The starting design is a 122-residue nanobody (VHH) modelled against a putative tRNA adenosine deaminase-associated protein from Actinomycetota. All structures and binding outcomes here are computed predictions, and nothing has been measured in an assay.

Target sequence: MTYFAAVVTRSGHRWRTAEADLTGCESLADLGDIVGDTVGDVRLLLIEQDDEYAAIVRLDAGDDEPRAFLTDGHSADAYPLAAVVAEELTEIGTDDLADDEDAPPAHDSAPFGDAGIVADLGTDADGLLALCEHEGTLPVDVLFAVCEKAGCGEAFEELRG

Starting nanobody: QVQLVESGGGSVQPGGSLRLSCVVSGYINVFQGLGWFRQVPGKGLEWVSGIHKYKGNTYYADSVKGRFTISQDNAKNTVYLQMNSLKPEDTAMYYCAALSLNLRPLSSVLYWGKGTQVTVSS

Here is the predicted structure of the unmutated complex.
């Protein structure tokens, strides 16, 4: 149940960060509304939970639909919040937290979603995937690396304190 | 990472048909769609068709509507382009592409295939 979530927004050359409360979010659209209530041309929701996964949700000004990325697709089978992130990406229900003992997992442990989600912010698809593959890298460190390249690393680090 | 391998190109008479295939390997769930682009000799790169990997929505350039059909077989991680009623102006190198959201613009391409040549001539 406990997670870290932050909204990170850019206006002009200035970044702002704030912790986010995701209580009541049941869909990717709900997560998009969290960032949509903020001011900025780039708007990110960054999520980390239990050192098991990180997620990025993005809805820039003028976008119709949010984009999302999940560092570990398998976490959508175990974590309701990760399942919310993953469900809208595929329109395949991952909500069934009650696993059938004989059924294969709905998701593998590979990254899942839109690997290009922060390519314009300095971490291209191959770079993001490489961060997820690096042994010993915590999910929150993926978020730090993304924020460093985007230019909001100091703001993100301050929030984590 | 993600690899895309096209096949099915070749030479055909005007009015003929070809079916292109593109097999995807590596991280197969890190993009939202698949599409086809083409490079006509002496011209720029042109978007041809796209398919949303999960929703199944298909999209076509006006120049190929009614003649080309994009489809996919998720069990084989393969996307197809059925090309009917081919014209000499369809002669091009055809590239498969893995796409971010917004399946049309070149800026949405995450990964490119190597291309397969289609030649339409009498």
């Amino acid at each position: 149940m406990t997670y870290f979530a932050a909204v990170v927004t850019r206006s002009g050359h200035r970044w702002r960060t704030a912790e986010a409360d995701l209580t009541g979010c049941e869909s990717l659209a709900d997560l998009g509304d969290i960032v949509g209530d903020t001011v900025g041309d780039v708007r990110l929701l960054l999520i980390e939970q239990d050192d098991e996964y990180a997620a990025i949700v993005r809805l820039d000004a003028g976008d119709d639909e949010p984009r999302a990325f999940l560092t570990d697709g398998h976490s959508a089978d175990a974590y309701p919040l990760a399942a919310v992130v993953a469900e809208e990406l595929t329109e395949i229900g991952t909500d069934d937290l009650a696993d059938d003992e004989d059924a294969p997992p709905a998701h593998d442990s590979a990254p899942f979603g839109d690997a290009g989600i922060v390519a314009d912010l300095g971490t291209d698809a191959d770079g993001l995937l490489a961060l997820c593959e690096h042994e010993g890298t915590l999910p929150v460190d993926v978020l730090f690396a993304v924020c460093e390249k985007a230019g909001c690393g100091e703001a993100f680090e301050e929030l984590r304190g | 990472q993600v690899q895309l391998v096209e096949s099915g190109g070749g030479s055909v008479q005007p009015g003929g048909s070809l079916r292109l295939s593109c097999v995807v390997s590596g991280y197969i769930n890190v993009f939202q769609g698949l599409g086809w682009f083409r490079q006509v000799p002496g011209k720029g790169l042109e978007w041809v068709s796209g398919i949303h990997k999960y929703k199944g929505n298909t999209y076509y350039a006006d120049s190929v509507k009614g003649r080309f059909t994009i489809s996919q077989d998720n069990a084989k991680n393969t996307v197809y382009l059925q090309m009917n009623s081919l014209k000499p102006e369809d002669t091009a190198m055809y590239y498969c592409a893995a796409l971010s959201l917004n399946l049309r613009p070149l800026s949405s391409v995450l990964y490119w295939g190597k291309g397969t040549q289609v030649t339409v001539s009498s």

Residues are numbered sequentially along each chain, not by an antibody scheme. The binder's CDR1 lies along the target loop from Ala110 to Ile117, where Asn29, Val30 and Phe31 form backbone-to-backbone hydrogen bonds. On one side, binder Tyr27 and Tyr111 meet the helical stretch from target Ala125 to Glu133. On the other, binder Tyr54 rests on target Thr90, Lys55 forms salt bridges with target Glu65 and Glu91, and Leu101 lies against target Arg67. Each mutant is built on, and compared with, the best design so far, called the parent.

## Mutant 1: position 110

Predicted binding after Leu110Ile is better than that of the parent. In CDR3, Leu110 only grazes target Asp114 and Gly116, whereas isoleucine settles against Gly116. Branching nearer the backbone probably suits the exposed surface of this glycine. Although binder Gln1 loses contact with target Leu129, the mutant becomes the parent.

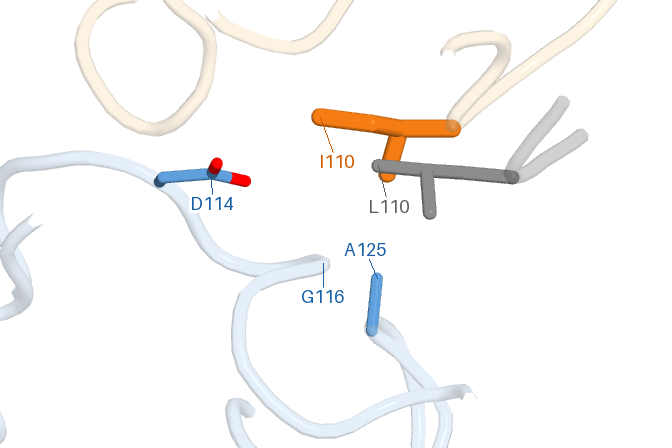
Leu110Ile beside target Asp114, Gly116 and Ala125, with the old side chain gray, the new one orange and target residues blue. These views use one predicted model apiece and draw its polar contacts as dashes; the discussion ignores those that don't recur across predictions.

## Mutant 2: positions 54 and 100

When Tyr54Pro/Ser100Tyr is introduced, predicted binding is greatly weakened, and no reliable pose emerges. In the parent, CDR2's Tyr54 lies against target Thr90 and Ile92, while CDR3's Ser100 brushes target Arg67 and Asp114. Proline removes a ring and constrains the backbone, and tyrosine may overfill the serine's space. Either could be responsible.

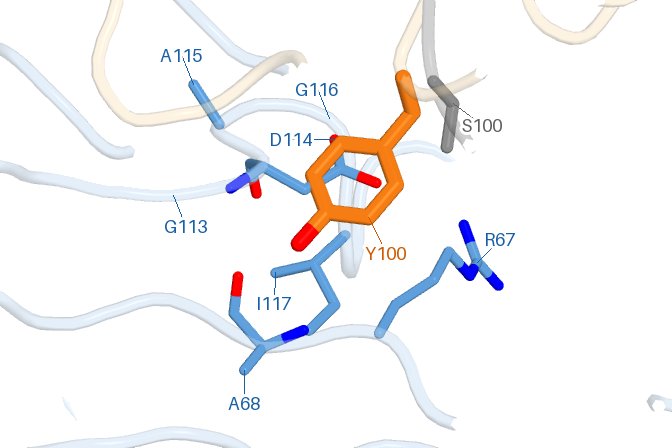
Ser100Tyr laid onto the parent's pose, near target Arg67 and Gly113 to Ile117.

## Mutant 3: positions 29 and 55

In the Asn29Met/Lys55Met mutant, the predicted bond with the target is far weaker than in the parent, with no dependable placement. Asn29 had rested on target Phe112 and shared a backbone hydrogen bond with Gly113, and Lys55 had leaned on target Ile92. Losing a short polar residue in CDR1 could matter, as could losing positive charge near an acidic surface.

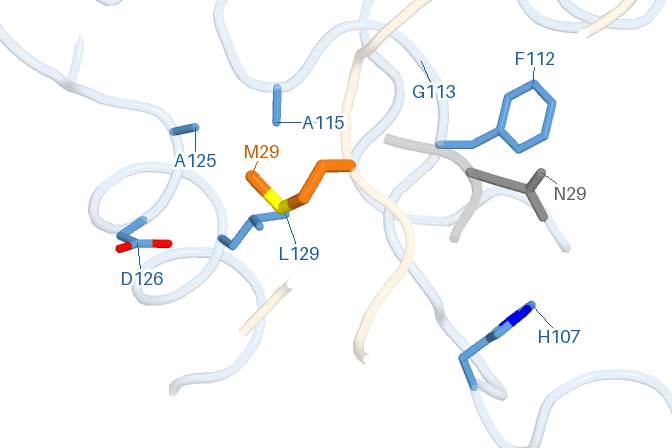
Asn29Met laid onto the parent's pose, with target residues including Phe112, Gly113 and Ala115.

## Mutant 4: position 30

Swapped into the parent, Val30Ser severely impairs predicted binding and leaves the pose uncertain. Val30 nestles among target Pro111, Ala115 and Leu129, and its backbone bonds to that of Ala115. Serine could still form that bond, so the likely cost is putting a small polar group into a hydrophobic hollow.

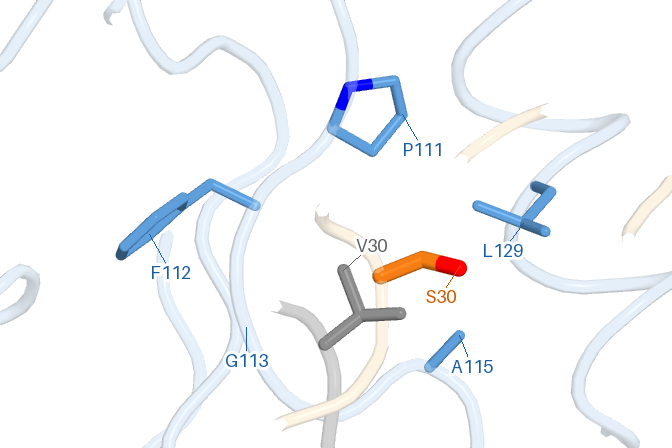
Val30Ser among target Pro111, Phe112, Gly113, Ala115 and Leu129.

## Mutant 5: position 53

Introduced into the parent, Lys53Phe produces a large loss in predicted binding, and the nanobody cannot be placed with confidence. Lys53 has no consistent contact with the target, so contacts do not explain this. A hydrophobic ring here might disturb the shape of CDR2.

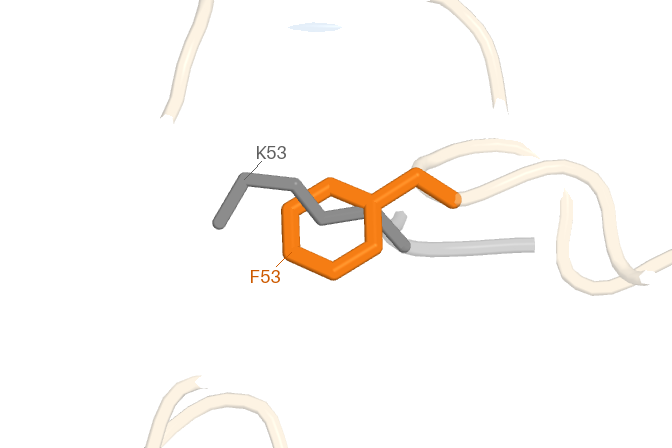
Lys53Phe, with no target residue close enough to be drawn.

## Mutant 6: position 111

Engineered into the parent, Tyr111Met is predicted to loosen binding drastically, leaving no trustworthy pose. Binder Tyr111 covers target Ala125 and Asp126 and hydrogen-bonds to the aspartate. Methionine has neither a flat ring nor a hydrogen-bond donor in its side chain, and this helical patch may need both.

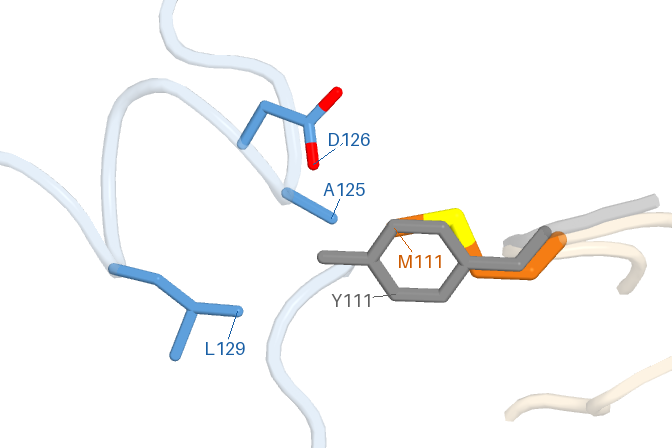
Tyr111Met beside target Ala125, Asp126 and Leu129.

## Mutant 7: positions 27, 28, 29 and 101

Predicted binding after Tyr27Ile/Ile28Leu/Asn29Ser/Leu101Pro is worse than that of the parent. Tyr27 had spanned target His107, Ala110, Pro111, Leu129 and Glu133, hydrogen-bonding to the glutamate. Isoleucine loses that bond and only skims the patch. Pro101 gives up leucine's packing on target Glu65 and Arg67, and the pose shifts.

Ser29 retains the asparagine's contacts and adds a hydrogen bond to the backbone of target Pro111, while position 28 stays off the interface. Losing Tyr27 is a plausible cause, though that swap is not tested alone.

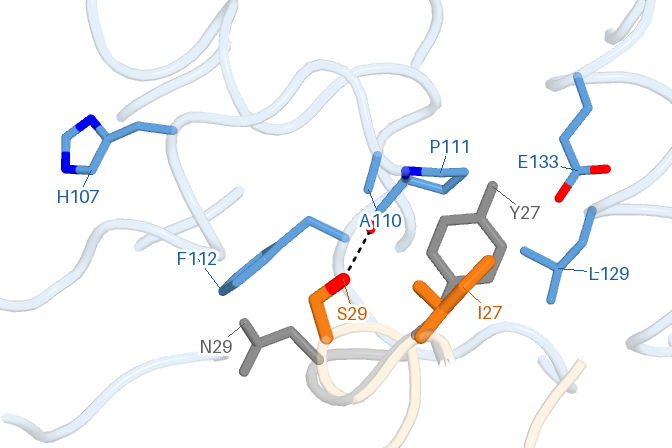
Tyr27Ile and Asn29Ser near target His107, Ala110, Pro111, Phe112, Leu129 and Glu133.

## Mutant 8: positions 27, 28, 30 and 54

When Tyr27Phe/Ile28Thr/Val30Glu/Tyr54Glu is introduced, predicted binding is sharply weakened and no convincing pose remains. Phe27 lacks the hydroxyl that bonds to target Glu133, Glu30 brings charge to valine's hydrophobic site, and Glu54 replaces the ring on target Thr90 and Ile92. Ile28 had no lasting contact to lose. Added acids probably suit this acidic target poorly, but the effects cannot be separated.

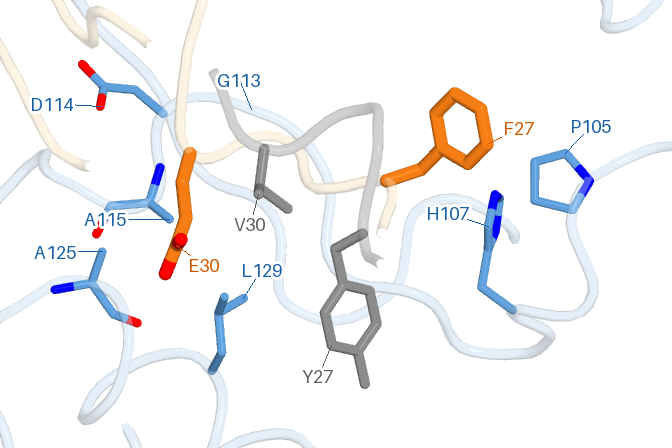
Tyr27Phe and Val30Glu laid onto the parent's pose, near target residues including His107, Asp114, Ala115 and Leu129.

## Mutant 9: positions 53, 101, 106 and 111

In the Lys53Arg/Leu101Gly/Leu106Pro/Tyr111Trp mutant, the predicted bond with the target is stronger than in the parent. Trp111 keeps tyrosine's packing and its hydrogen bond to target Asp126, and the larger ring also reaches Leu129. Gly101 gives up leucine's packing, but neighbouring Ser100 now hydrogen-bonds to target Arg67 and rests on Gly116. Binder Gln32 also meets target Leu89.

Positions 53 and 106 make no regular target contact before or after. Wider aromatic cover and more room for CDR3 may both help. All four swaps carry forward.

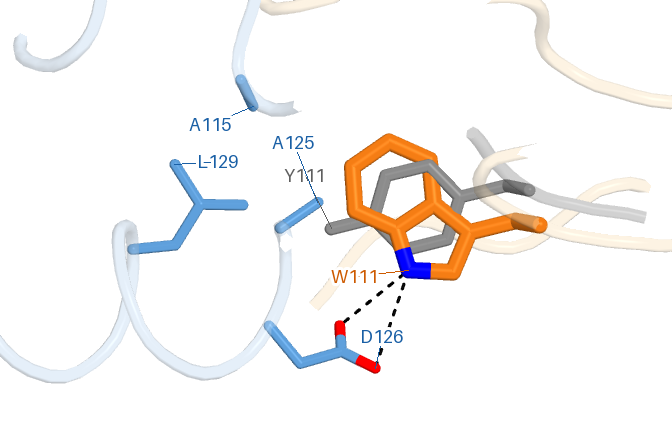
Tyr111Trp beside target Ala115, Ala125, Asp126 and Leu129.

## Mutant 10: positions 54 and 101

Swapped into the parent, Tyr54Phe/Gly101Tyr impairs predicted binding. Both new rings find partners: Phe54 presses on target Leu89, which tyrosine only brushed, and Tyr101 lies on target Glu65 and Arg67. However, binder Ser100 loses its hold on target Arg67 and Gly116, and Ile110 leaves target Ala125. Bulk at position 101 may be displacing other parts of CDR3.

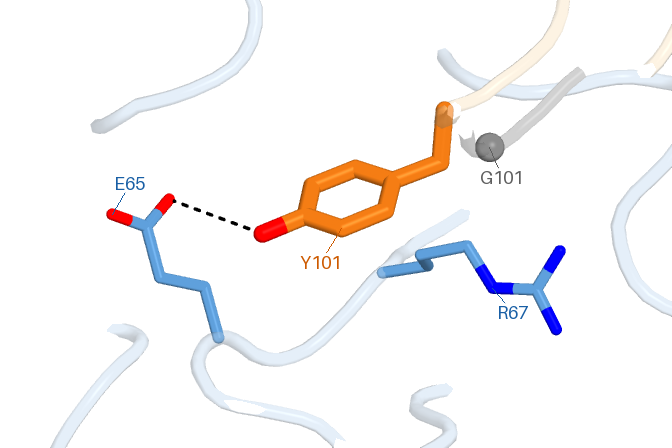
Gly101Tyr beside target Glu65 and Arg67.

## Mutant 11: positions 27, 30, 54 and 55

Introduced into the parent, Tyr27Asn/Val30His/Tyr54Ile/Lys55Met produces a steep loss in predicted binding, with no credible pose. The swaps remove the ring that reaches target Glu133, put a larger polar group in valine's hollow, and replace the ring near target Leu89. They also rule out Lys55's salt bridge with target Glu65. With so much disturbed, no single swap can be blamed.

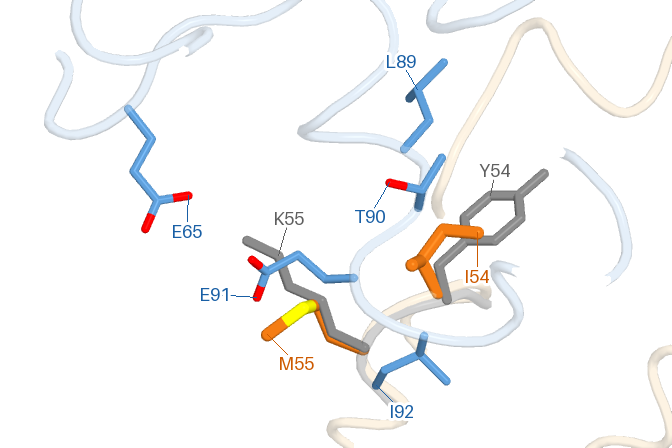
Lys55Met and Tyr54Ile laid onto the parent's pose, near target Glu65 and Leu89 to Ile92.

## Mutant 12: positions 53 and 54

Engineered into the parent, Arg53His/Tyr54Phe is predicted to tighten binding greatly. Where Tyr54 only grazed target Leu89 and Ile92, Phe54 sits against Leu89, Phe112 and Gly113. The pose shifts, and binder Val30 and Gln32 give up packing on target Ala115 and Leu89, respectively.

A ring without a hydroxyl plausibly fits this nonpolar site better. Yet Phe54 was also in the weaker mutant 10, so context seems to matter, and His53 may contribute despite having no persistent target contact. This pair becomes part of the parent.

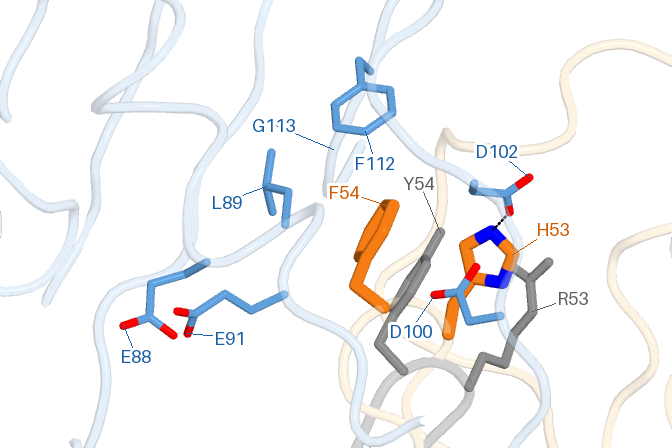
Tyr54Phe and Arg53His with target residues including Glu88, Leu89, Phe112 and Gly113.

## Mutant 13: position 100

Predicted binding after Ser100Gly is worse than that of the parent. Ser100 now hydrogen-bonds to target Asp114 and the backbone of Gly116, whereas glycine merely brushes Asp114. The pose moves, drawing binder Phe54 off target Gly113 toward Thr90, and Ile110 off target Ala125. The small hydroxyl side chain appears to hold CDR3 against the target loop.

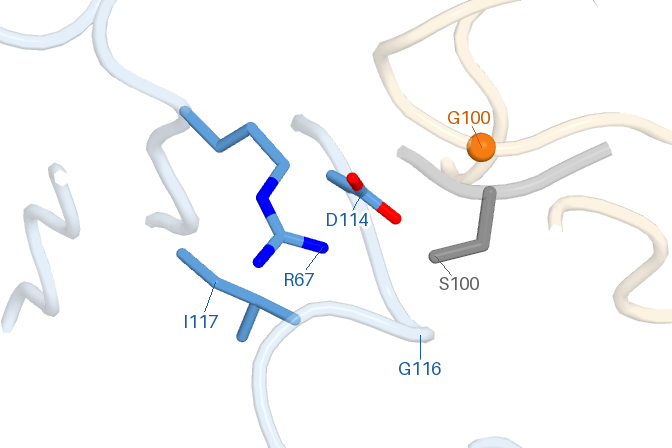
Ser100Gly near target Arg67, Asp114, Gly116 and Ile117.

## Mutant 14: positions 32, 53, 58 and 111

When Gln32Phe/His53Arg/Thr58Lys/Trp111Tyr is introduced, predicted binding is much weakened. Position 32 moves from target Arg67 to Leu89 and Gly113, while binder Phe54 loses Gly113, suggesting that the two rings compete. Tyr111 still bonds to target Asp126 but no longer reaches Leu129. Positions 53 and 58 form no stable target contacts, although an indirect cost from losing His53 remains possible.

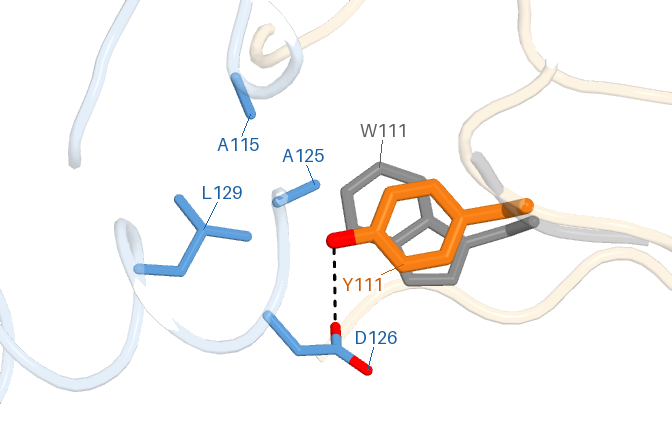
Trp111Tyr beside target Ala115, Ala125, Asp126 and Leu129.

## Mutant 15: position 100

In the Ser100Arg mutant, the predicted bond with the target is far weaker than in the parent, and the pose is unresolved. Arginine might seem a good partner for target Asp114, but it is probably too long for the space where serine bonds to Asp114 and Gly116. It could also repel target Arg67.

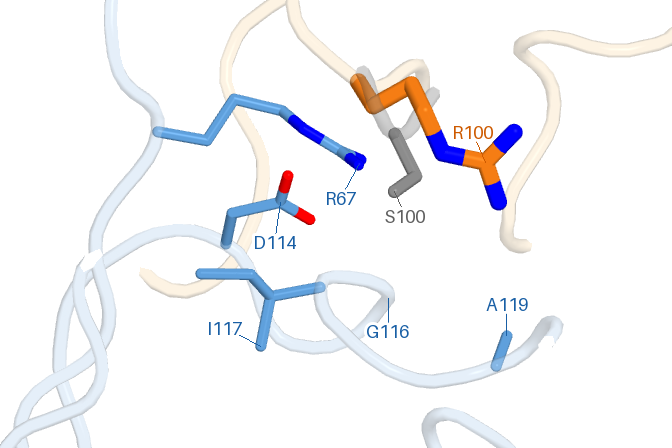
Ser100Arg near target Arg67, Asp114, Gly116, Ile117 and Ala119.

## Mutant 16: position 56

Swapped into the parent, Gly56Ser does not appreciably alter predicted binding. Neither residue engages the target consistently, and CDR2 seems to tolerate the small added side chain. The parent keeps glycine.

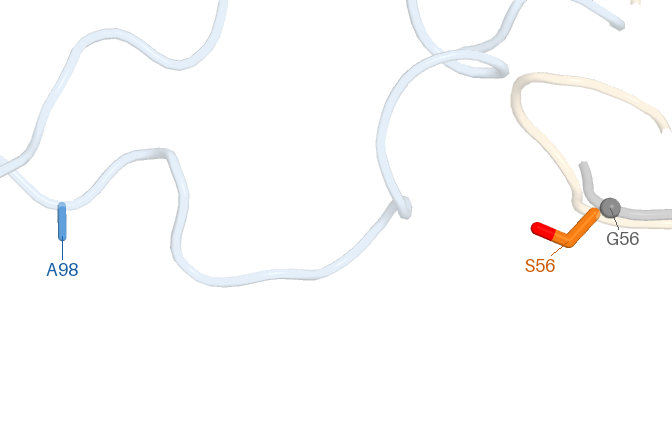
Gly56Ser with target Ala98.

## Mutant 17: position 32

Introduced into the parent, Gln32Asp produces a loss in predicted binding. Gln32 lies against target Arg67, but aspartate ends up beside target Asp114 instead of pairing with the arginine. Repulsion between the acids is the likely cost, and binder Gly101 also loses its backbone hydrogen bond to Asp114.

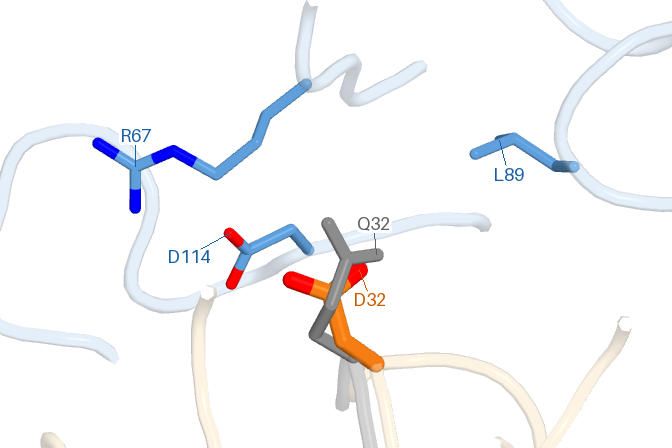
Gln32Asp near target Arg67, Leu89 and Asp114.

## What the target wants

The best design overall is mutant 12, which carries Lys53His/Tyr54Phe/Leu101Gly/Leu106Pro/Leu110Ile/Tyr111Trp relative to the start. Its interface is modelled with confidence, and its predicted binding is far better than the starting design's.

Final nanobody: QVQLVESGGGSVQPGGSLRLSCVVSGYINVFQGLGWFRQVPGKGLEWVSGIHHFKGNTYYADSVKGRFTISQDNAKNTVYLQMNSLKPEDTAMYYCAALSGNLRPPSSVIWWGKGTQVTVSS

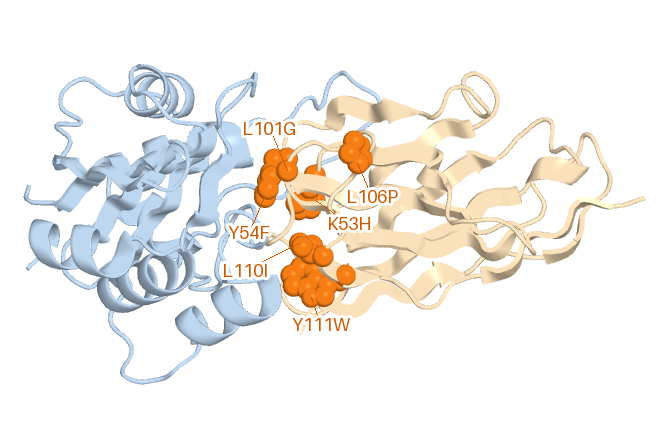
The whole final complex, with the target pale blue, the binder pale orange and side chains that differ from the start as orange spheres.

The predictions favor keeping CDR1 paired backbone to backbone with target Gly113 and Ala115, with hydrophobic Val30 against Pro111 and Leu129. On the helical side, they favor aromatic residues that can donate hydrogen bonds: binder Tyr27 for target Glu133, and binder Trp111 for target Asp126. Ile110 adds nonpolar packing nearby.

In CDR3, the preference is for a small hydroxyl at position 100 and glycine at 101, both bonding to target Asp114. In CDR2, it is for Phe54 against target Leu89 and Phe112, accompanied by His53, with positively charged Lys55 facing target Glu65 and Glu88. Support for positions 27, 54, 55 and 101, and for His53 and Trp111, comes from combined swaps and is less certain.

The predictions argue against polar residues at binder position 30, an acid at 32, phenylalanine at 53, methionine at 111, and either removing or greatly enlarging the side chain at 100. New contacts also seem unhelpful when they displace existing ones.